# Mutating a minibinder against a Roseivirga TonB-domain protein

Our target is a TonB C-terminal domain-containing protein from Roseivirga: MKKLSLLLVIVLFASCGEEDLYIKPDGSDIQAAGIVSDDKSSSDQVFLMTEESPEFPGGMSNYNKFLRENLKYPEEAKNLGIEGNVYISFIVQETGELSDFEVVRSVGGGCDEEALRVLMDSPNWTPGKQGGKTVKTRMQIRTVFRL

Our starting binder is a helical miniprotein of 63 residues: QSYEERQLLEEFEVPPEIKEVMELIRQQRQAGKPDPKLERMLKQYLENNNMMDVYRAFMRMIQ

Backbone model:
Amino acid sequence: MKKLSLLLVIVLFASCGEEDLYIKPDGSDIQAAGIVSDDKSSSDQVFLMTEESPEFPGGMSNYNKFLRENLKYPEEAKNLGIEGNVYISFIVQETGELSDFEVVRSVGGGCDEEALRVLMDSPNWTPGKQGGKTVKTRMQIRTVFRL
Amino acid sequence: QSYEERQLLEEFEVPPEIKEVMELIRQQRQAGKPDPKLERMLKQYLENNNMMDVYRAFMRMIQ
């Protein structure tokens, strides 16, 4: 028995019901795998992967520059030798505004709050595009705290 | 599927849906039917989420 064939069948069965998510090879159904919406909303689709991904204005090299200029190591974390990566999930809206922030992995010592502060201070991002339209897209970014 | 790839997938908190796309791409390449659009979308996702270490490890395994 081939594991890949069995896995594909299991995935299709687990998604029974209104099967609009039969995955096409061109990736046209990938947004269904990343949808974050309540089950009663018809227009609150949130994509995970899009044809054109969201990005910081001018690209991710500009994002790294923005962090270098604005991220401050919290004094408590510095004094206690606290290091690590804060992971934050958020939505890039159709407008490029960021919303729905959630700390996915915490460091503590004020690092979580500082990572949130800097991300919330960012300019509007370039929104994701799918099928020629701007769409809500969920992103997950880490902020590194290292002494 | 390497130890390095698995370790990076956990370290970066890569969503299960993205892992499924990576597996689909692996299957497409093994079948001799790569999907360049899907591969570009994966690369862009990983790049714009600061996960390029994941992408490089993945590409080493599917070459």
């Amino acid at each position: 028995m081939k594991k890949l064939s069995l896995l594909l069948v299991i995935v299709l069965f687990a998604s029974c019901g209104e099967e609009d998510l039969y995955i096409k090879p061109d990736g046209s159904d990938i947004q269904a795998a990343g949808i974050v919406s309540d089950d009663k909303s018809s227009s609150d689709q949130v994509f995970l992967m899009t044809e054109e991904s969201p990005e910081f204005p001018g690209g991710m090299s500009n994002y790294n520059k923005f962090l270098r200029e604005n991220l401050k190591y919290p004094e408590e974390a510095k004094n206690l030798g606290i290091e690590g990566n804060v992971y934050i999930s958020f939505i890039v809206q159709e407008t490029g505004e960021l919303s729905d922030f959630e700390v996915v992995r915490s460091v503590g010592g004020g690092c979580d709050e500082e990572a949130l502060r800097v991300l919330m201070d960012s300019p509007n991002w370039t929104p994701g595009k799918q099928g020629g339209k701007t769409v809500k897209t969920r992103m997950q970014i880490r902020t590194v705290f290292r002494l | 599927q390497s130890y390095e790839e698995r370790q990076l997938l956990e370290e970066f908190e890569v969503p299960p849906e993205i892992k499924e796309v990576m597996e689909l791409i692996r299957q497409q390449r093994q079948a001799g039917k790569p999907d360049p659009k899907l591969e570009r979308m994966l690369k862009q996702y990983l790049e714009n989420n600061n996960m390029m270490d994941v992408y490089r490890a993945f590409m080493r395994m599917i070459q």

The site combines a target loop, running from Leu48 to Glu55, with strands carrying Tyr87, Arg105 and Met139 to Arg142. The binder's second and third helices lie against the loop, while its Glu10 to Glu13 stretch and Asn49 meet the strands.

Every structure and outcome here comes from computation, and none from measurement. We compare each mutant with the incumbent, the best design so far. Residues belong to the binder unless I assign them to the target.

## 1. Asn49 to His

Following Asn49 to His, the target is predicted to be bound about as well as by the incumbent. Asparagine rests on target Met139 and hydrogen-bonds to the backbone of target Gln140. In a shifted pose, histidine loses that bond but packs against both residues, which may compensate. We keep the starting design.

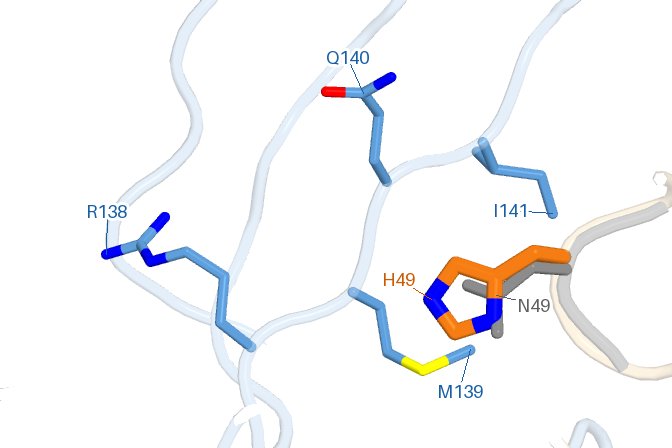
Asn49 to His beside target Met139 and Gln140, with the old side chain in gray, the new one in orange and target residues in blue. Here and below, any dashes link polar atoms that lie close in one sampled model; the description keeps to bonds found in a majority of the models.

## 2. Val21 to Ala

If Val21 to Ala is tested, it should come out level with the incumbent. Valine, on the second helix, packs against target Ile30 and Met49, whereas the smaller alanine only grazes target Ile35 and Met49. That hydrophobic contact seems to contribute little, and the incumbent stays.

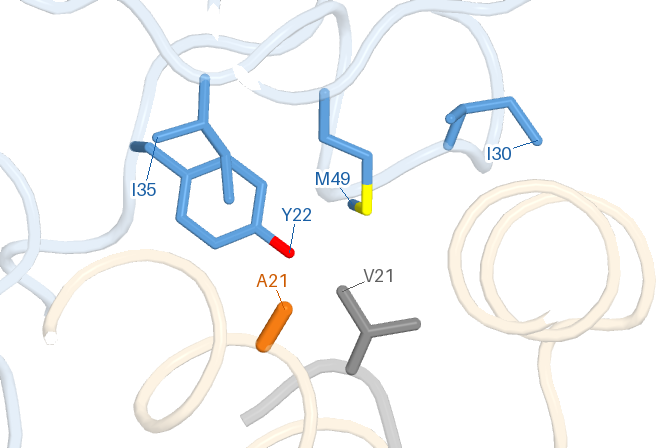
Val21 to Ala near target Ile30, Ile35 and Met49.

## 3. Gln44 to Asn and Asn48 to Leu

The binder bearing Gln44 to Asn and Asn48 to Leu is predicted to stick less well than the incumbent. Both sit on the third helix. Gln44 reaches the backbone of target Ser53, which the shorter asparagine hardly touches. Asn48 hydrogen-bonds to target Ser53 and the backbone of target Pro54; leucine can only pack, against target Pro54, Met60 and Met139.

The pose shifts, and Arg40 lets go of the backbone of target Glu51. This loop probably prefers polar partners, though we cannot divide the blame. We drop both mutations.

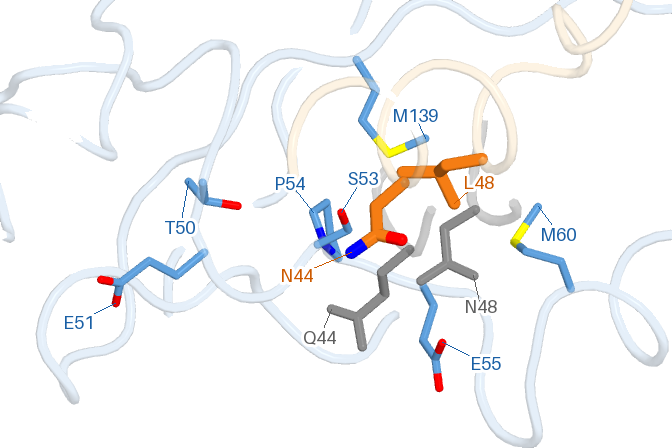
Gln44 to Asn and Asn48 to Leu beside target Ser53, Pro54 and Met60.

## 4. Ile18 to Val

With Ile18 to Val, we expect the target to be held about as well as by the incumbent. Valine is a carbon shorter, yet keeps the second helix's hydrophobic contact with target Leu48 and Met49. Elsewhere, Asn49 gains packing on target Gln140 and Arg40 loses its bond to target Glu51. We stay with isoleucine.

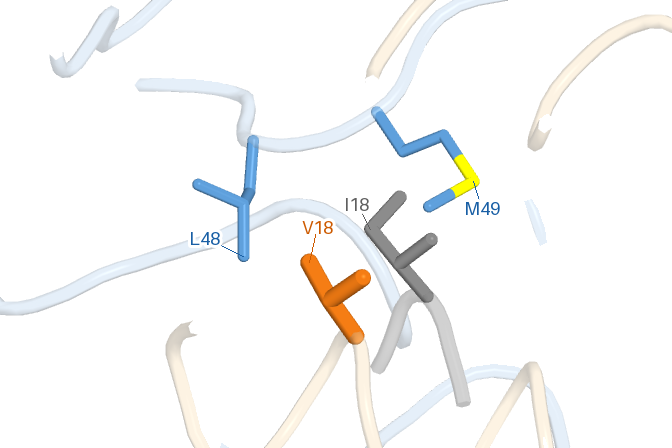
Ile18 to Val beside target Leu48 and Met49.

## 5. Lys19 to Arg

Put Lys19 to Arg to the test, and it should come out ahead of the incumbent. Neither side chain, on the second helix, makes lasting contact with the target, so local chemistry does not explain the gain.

The pose does move. Asn49 now packs on target Gln140 and Ile141 and pairs backbone to backbone with target Arg142. Meanwhile, Glu11 and Phe12 lose backbone bonds to target Tyr87 and Gln140 respectively, and Pro15 leaves target Leu48. The closer fit along the strand may outweigh those losses. This mutant becomes the incumbent.

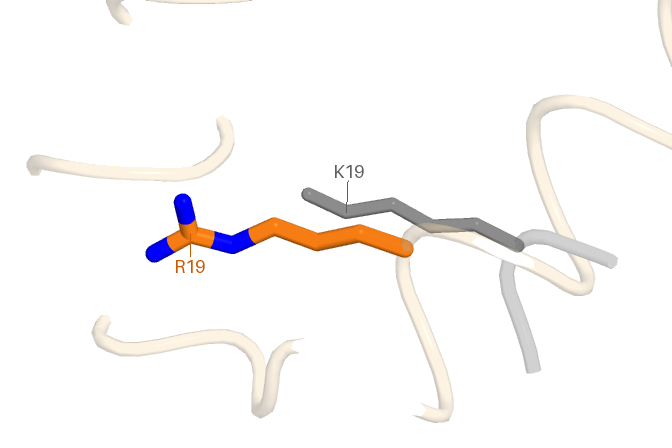
Lys19 to Arg, with no target residue near enough to draw.

## 6. Glu47 to Arg

The mutant carrying Glu47 to Arg is expected to hold the target less well than the incumbent. Either residue, on the third helix, merely brushes target Met60, so the charge reversal probably acts indirectly. In the shifted pose, Gln44 gains packing on the target loop and Glu11 regains its bond to target Tyr87, but Asn49 loses the strand contacts it has just acquired. That again suggests they matter. Glu47 stays.

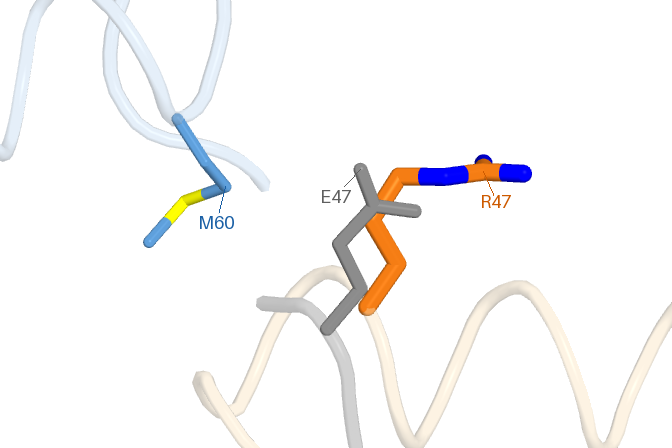
Glu47 to Arg near target Met60.

## 7. Phe12 to Gly and Glu13 to Gly

Following Phe12 to Gly and Glu13 to Gly, predicted binding is better than the incumbent's. In this binder loop, Phe12 packs on target Arg142 and bonds through its backbone to target Tyr87. Glu13 lies against target Tyr87 and forms a salt bridge with target Arg105. The glycines give all that up, although residue 13 keeps its backbone bond to target Gln140.

As the pose shifts, Met51 settles against target Arg142 and Arg40 recovers its bond to target Glu51. Perhaps a slimmer, more flexible loop lets the helices seat better. Both mutations join Arg19 in the new incumbent.

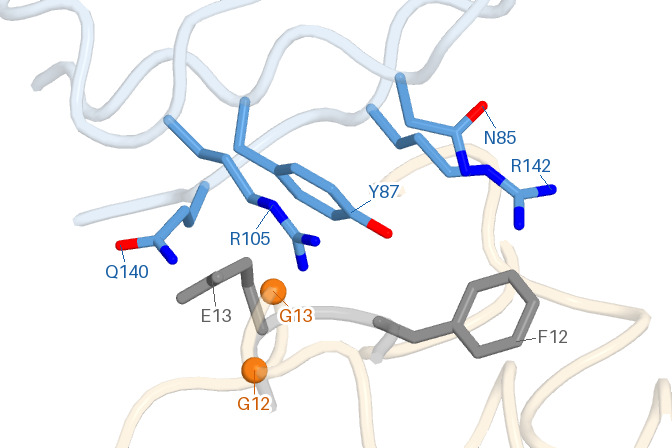
Phe12 to Gly and Glu13 to Gly near target Tyr87, Arg105, Gln140 and Arg142.

## 8. Leu24 to Val and Asn50 to Phe

If Leu24 to Val and Asn50 to Phe are tested together, they should fall far behind the incumbent. Residue 24 has no steady target contact in either form. Asn50, just past the third helix, bonds to target Arg142 through both backbone and side chain. Phenylalanine keeps only the backbone bond and packs on target Met60, Tyr63 and Ile141.

The binder shifts, Asn49 and Met51 lose their hold on target Arg142, and Asn48 leaves target Glu55. The bulky ring is my suspect, but it is not tested alone. We keep neither mutation.

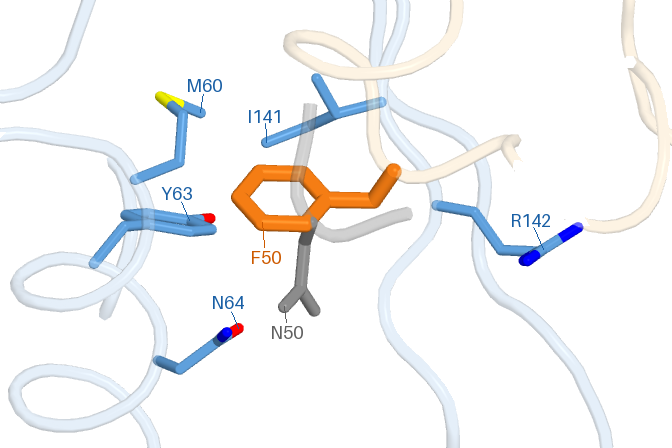
Asn50 to Phe among target Met60, Tyr63, Ile141 and Arg142.

## 9. Val21 to Thr and Met41 to Tyr

The binder bearing Val21 to Thr and Met41 to Tyr is predicted to stick far less well than the incumbent. Val21 touches target Met49, and Met41, on the third helix, lies along target Met49, Thr50 and Glu51. The mutant has no reliable placement, so we cannot read its contacts. Since position 21 tolerates alanine, crowding by tyrosine is plausible, though threonine's polar hydroxyl could also contribute. The incumbent stands.

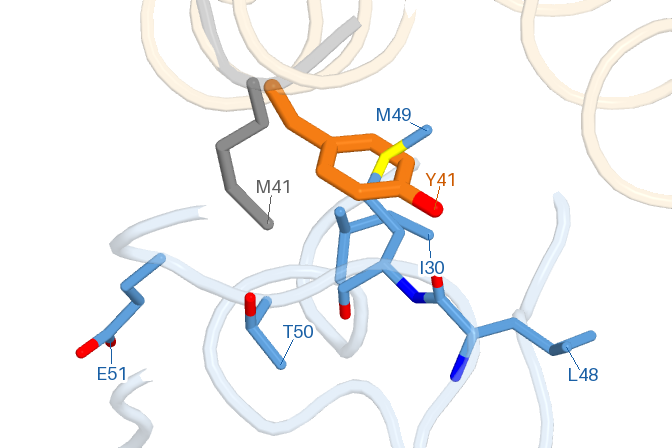
Met41 to Tyr, overlaid on the incumbent's pose, near target Met49, Thr50 and Glu51.

## 10. Ile18 to Ala

After Ile18 to Ala, the target should be bound about as well as by the incumbent. Isoleucine packs on target Met49, while alanine only skims target Leu48 and Met49. The pose adjusts, bringing Tyr45 onto target Leu48 and breaking Arg40's bond to target Glu51. As with valine, less bulk here seems affordable. We retain Ile18.

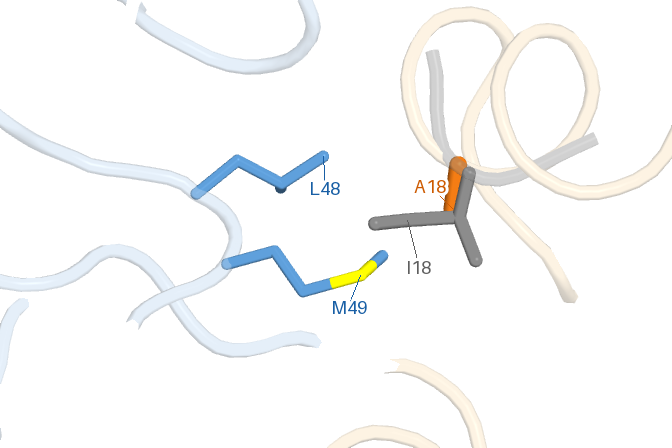
Ile18 to Ala near target Leu48 and Met49.

## 11. Asn48 to Arg

On testing, Asn48 to Arg should finish level with the incumbent. Asparagine hydrogen-bonds to target Ser53 and Pro54 and rests against target Glu55. In a shifted pose, arginine bonds to the backbone of target Ser53, touches target Met60 and forms a salt bridge with target Glu55, while Arg40 loses its bond to target Glu51. One suitable set of polar contacts apparently replaces another. Asn48 stays.

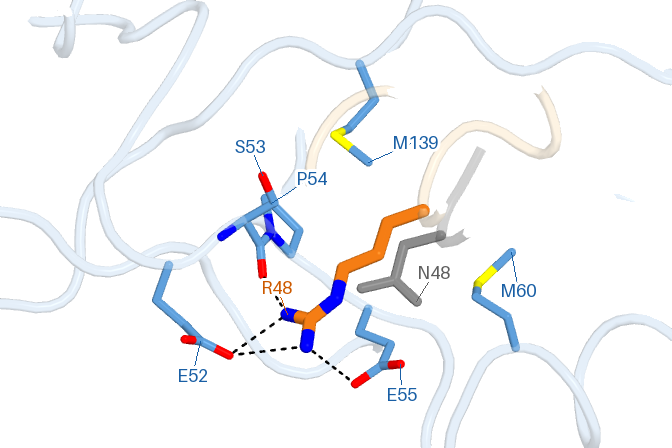
Asn48 to Arg beside target Ser53, Glu55 and Met60.

## 12. Gly13 to Glu

The binder bearing Gly13 to Glu is expected to stick about as well as the incumbent. The backbone bond to target Gln140 persists, and glutamate restores the packing on target Tyr87 and the salt bridge with target Arg105, adding a backbone bond to that tyrosine. An exposed salt bridge competes with water and may add little. This reversal also suggests that the earlier gain comes mainly from replacing Phe12. We keep Gly13.

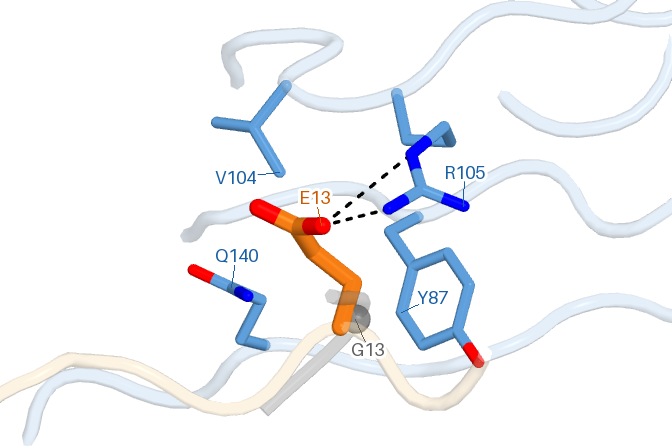
Gly13 to Glu beside target Tyr87, Arg105 and Gln140.

## 13. Met41 to Gln and Glu47 to Asp

Following Met41 to Gln and Glu47 to Asp, modelled binding roughly matches the incumbent's. Glutamine, similar to methionine in size and flexibility, still packs on target Met49 and Glu51 but leaves target Thr50. Aspartate keeps the negative charge and the glancing contact with target Met60. As the pose shifts, Gln44 gains packing on the target loop and Arg40 loses its bond there. Neither mutation is carried forward.

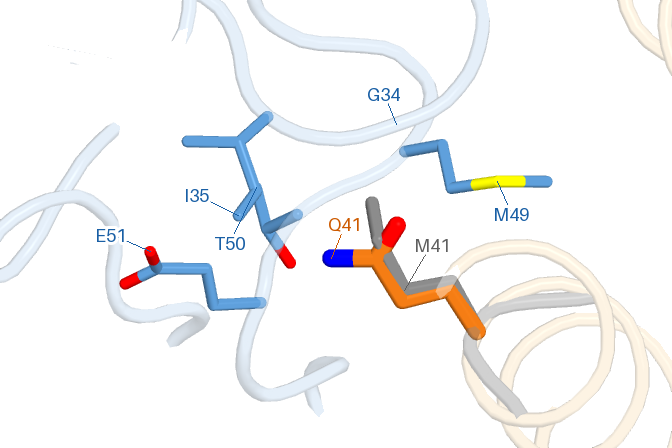
Met41 to Gln, with the old binder overlaid on the new pose, near target Met49, Thr50 and Glu51.

## 14. Leu8 to Lys and Asn48 to Asp

If we test Leu8 to Lys with Asn48 to Asp, the pair should land far behind the incumbent. Leu8, on the first helix, only brushes target Arg142, and lysine has no steady partner. Aspartate still bonds to target Ser53, but cannot donate a hydrogen bond to the backbone of target Pro54, and its negative charge sits close to target Glu55.

The pose shifts, and Glu11, Arg40 and Gln44 lose hydrogen bonds to the target. Repulsion would fit the tolerance for asparagine and arginine at 48, though Lys8 may share responsibility. We discard both mutations.

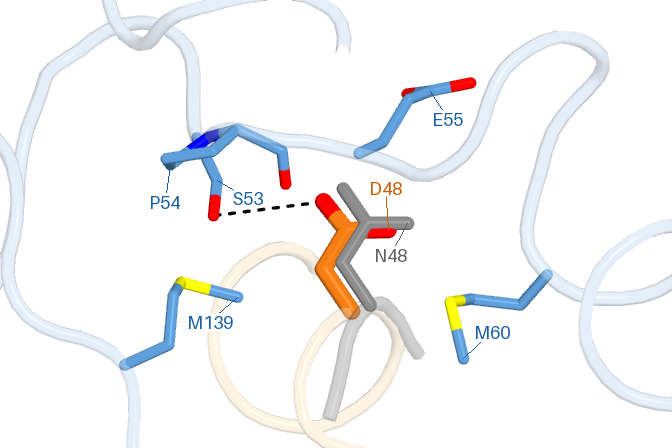
Asn48 to Asp beside target Ser53, Pro54 and Glu55.

## 15. Met41 to Glu and Asn49 to Thr

The mutant with Met41 to Glu and Asn49 to Thr is predicted to hold on about as well as the incumbent. Glutamate leaves target Met49 but still lies along target Thr50 and Glu51. Threonine loses the side-chain bond to target Gln140, yet keeps the strand packing and the backbone pairing with target Arg142, which may matter more. Gln44 takes over from Arg40 in bonding to the backbone of target Glu51. The incumbent is unchanged.

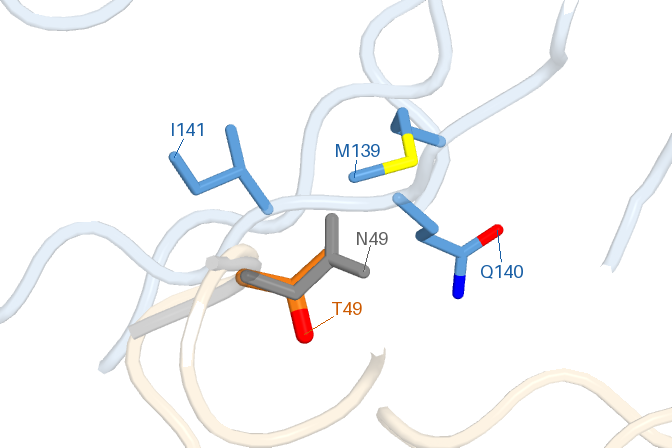
Asn49 to Thr against target Met139, Gln140 and Ile141.

## 16. Leu24 to Met

With Leu24 to Met, the target should be held about as well as by the incumbent. Leucine, on the second helix, has no steady contact, while the longer methionine reaches target Ile23, Lys24 and Ile30. Gly12 also gains a backbone bond to target Arg105. The added packing is peripheral, which may be why it brings no clear benefit. Leu24 stays.

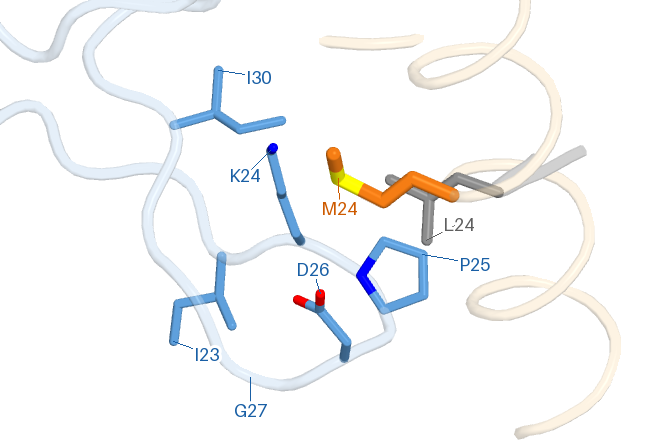
Leu24 to Met near target Ile23, Lys24 and Ile30.

## What this target wants

Our best design carries Phe12 to Gly, Glu13 to Gly and Lys19 to Arg: QSYEERQLLEEGGVPPEIREVMELIRQQRQAGKPDPKLERMLKQYLENNNMMDVYRAFMRMIQ

It is predicted to bind far better than the starting design, with a confidently modelled interface.

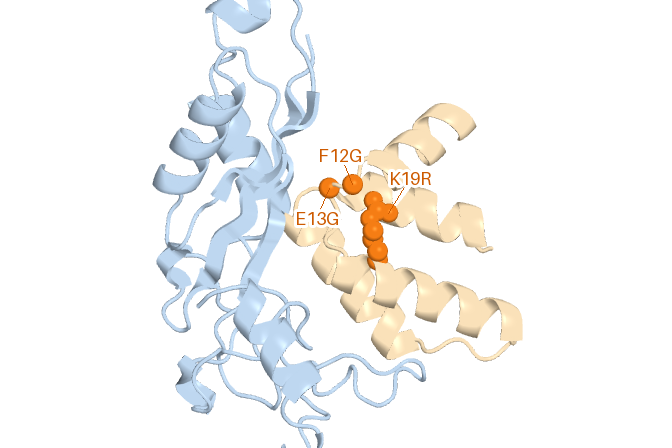
The final complex, with the target in pale blue, the binder in pale orange and the side chains that differ from the start as orange spheres.

The predictions favor a close fit to the target strand from Met139 to Arg142. Asn49 and Asn50 supply hydrogen bonds there, supported by Met51's packing and Asp53's salt bridge with target Arg142. Position 49 also accepts threonine, and histidine in the starting design. The binder loop seems best with glycine at 12, while 13 can be glycine or glutamate. Arg19 helps without touching the target.

Along the target loop, the predictions favor hydrogen-bond donors: glutamine at 44, and asparagine or arginine at 48. Position 41 appears to suit a flexible, unbranched side chain. Ile18, Val21, Leu42 and Tyr45 surround target Met49, although 18 and 21 each tolerate alanine.

They argue against arginine at 47 and, less certainly because these come from paired mutations, against aromatic rings at 41 or 50, shortening Gln44, and leucine or a negative charge at 48, next to target Glu55.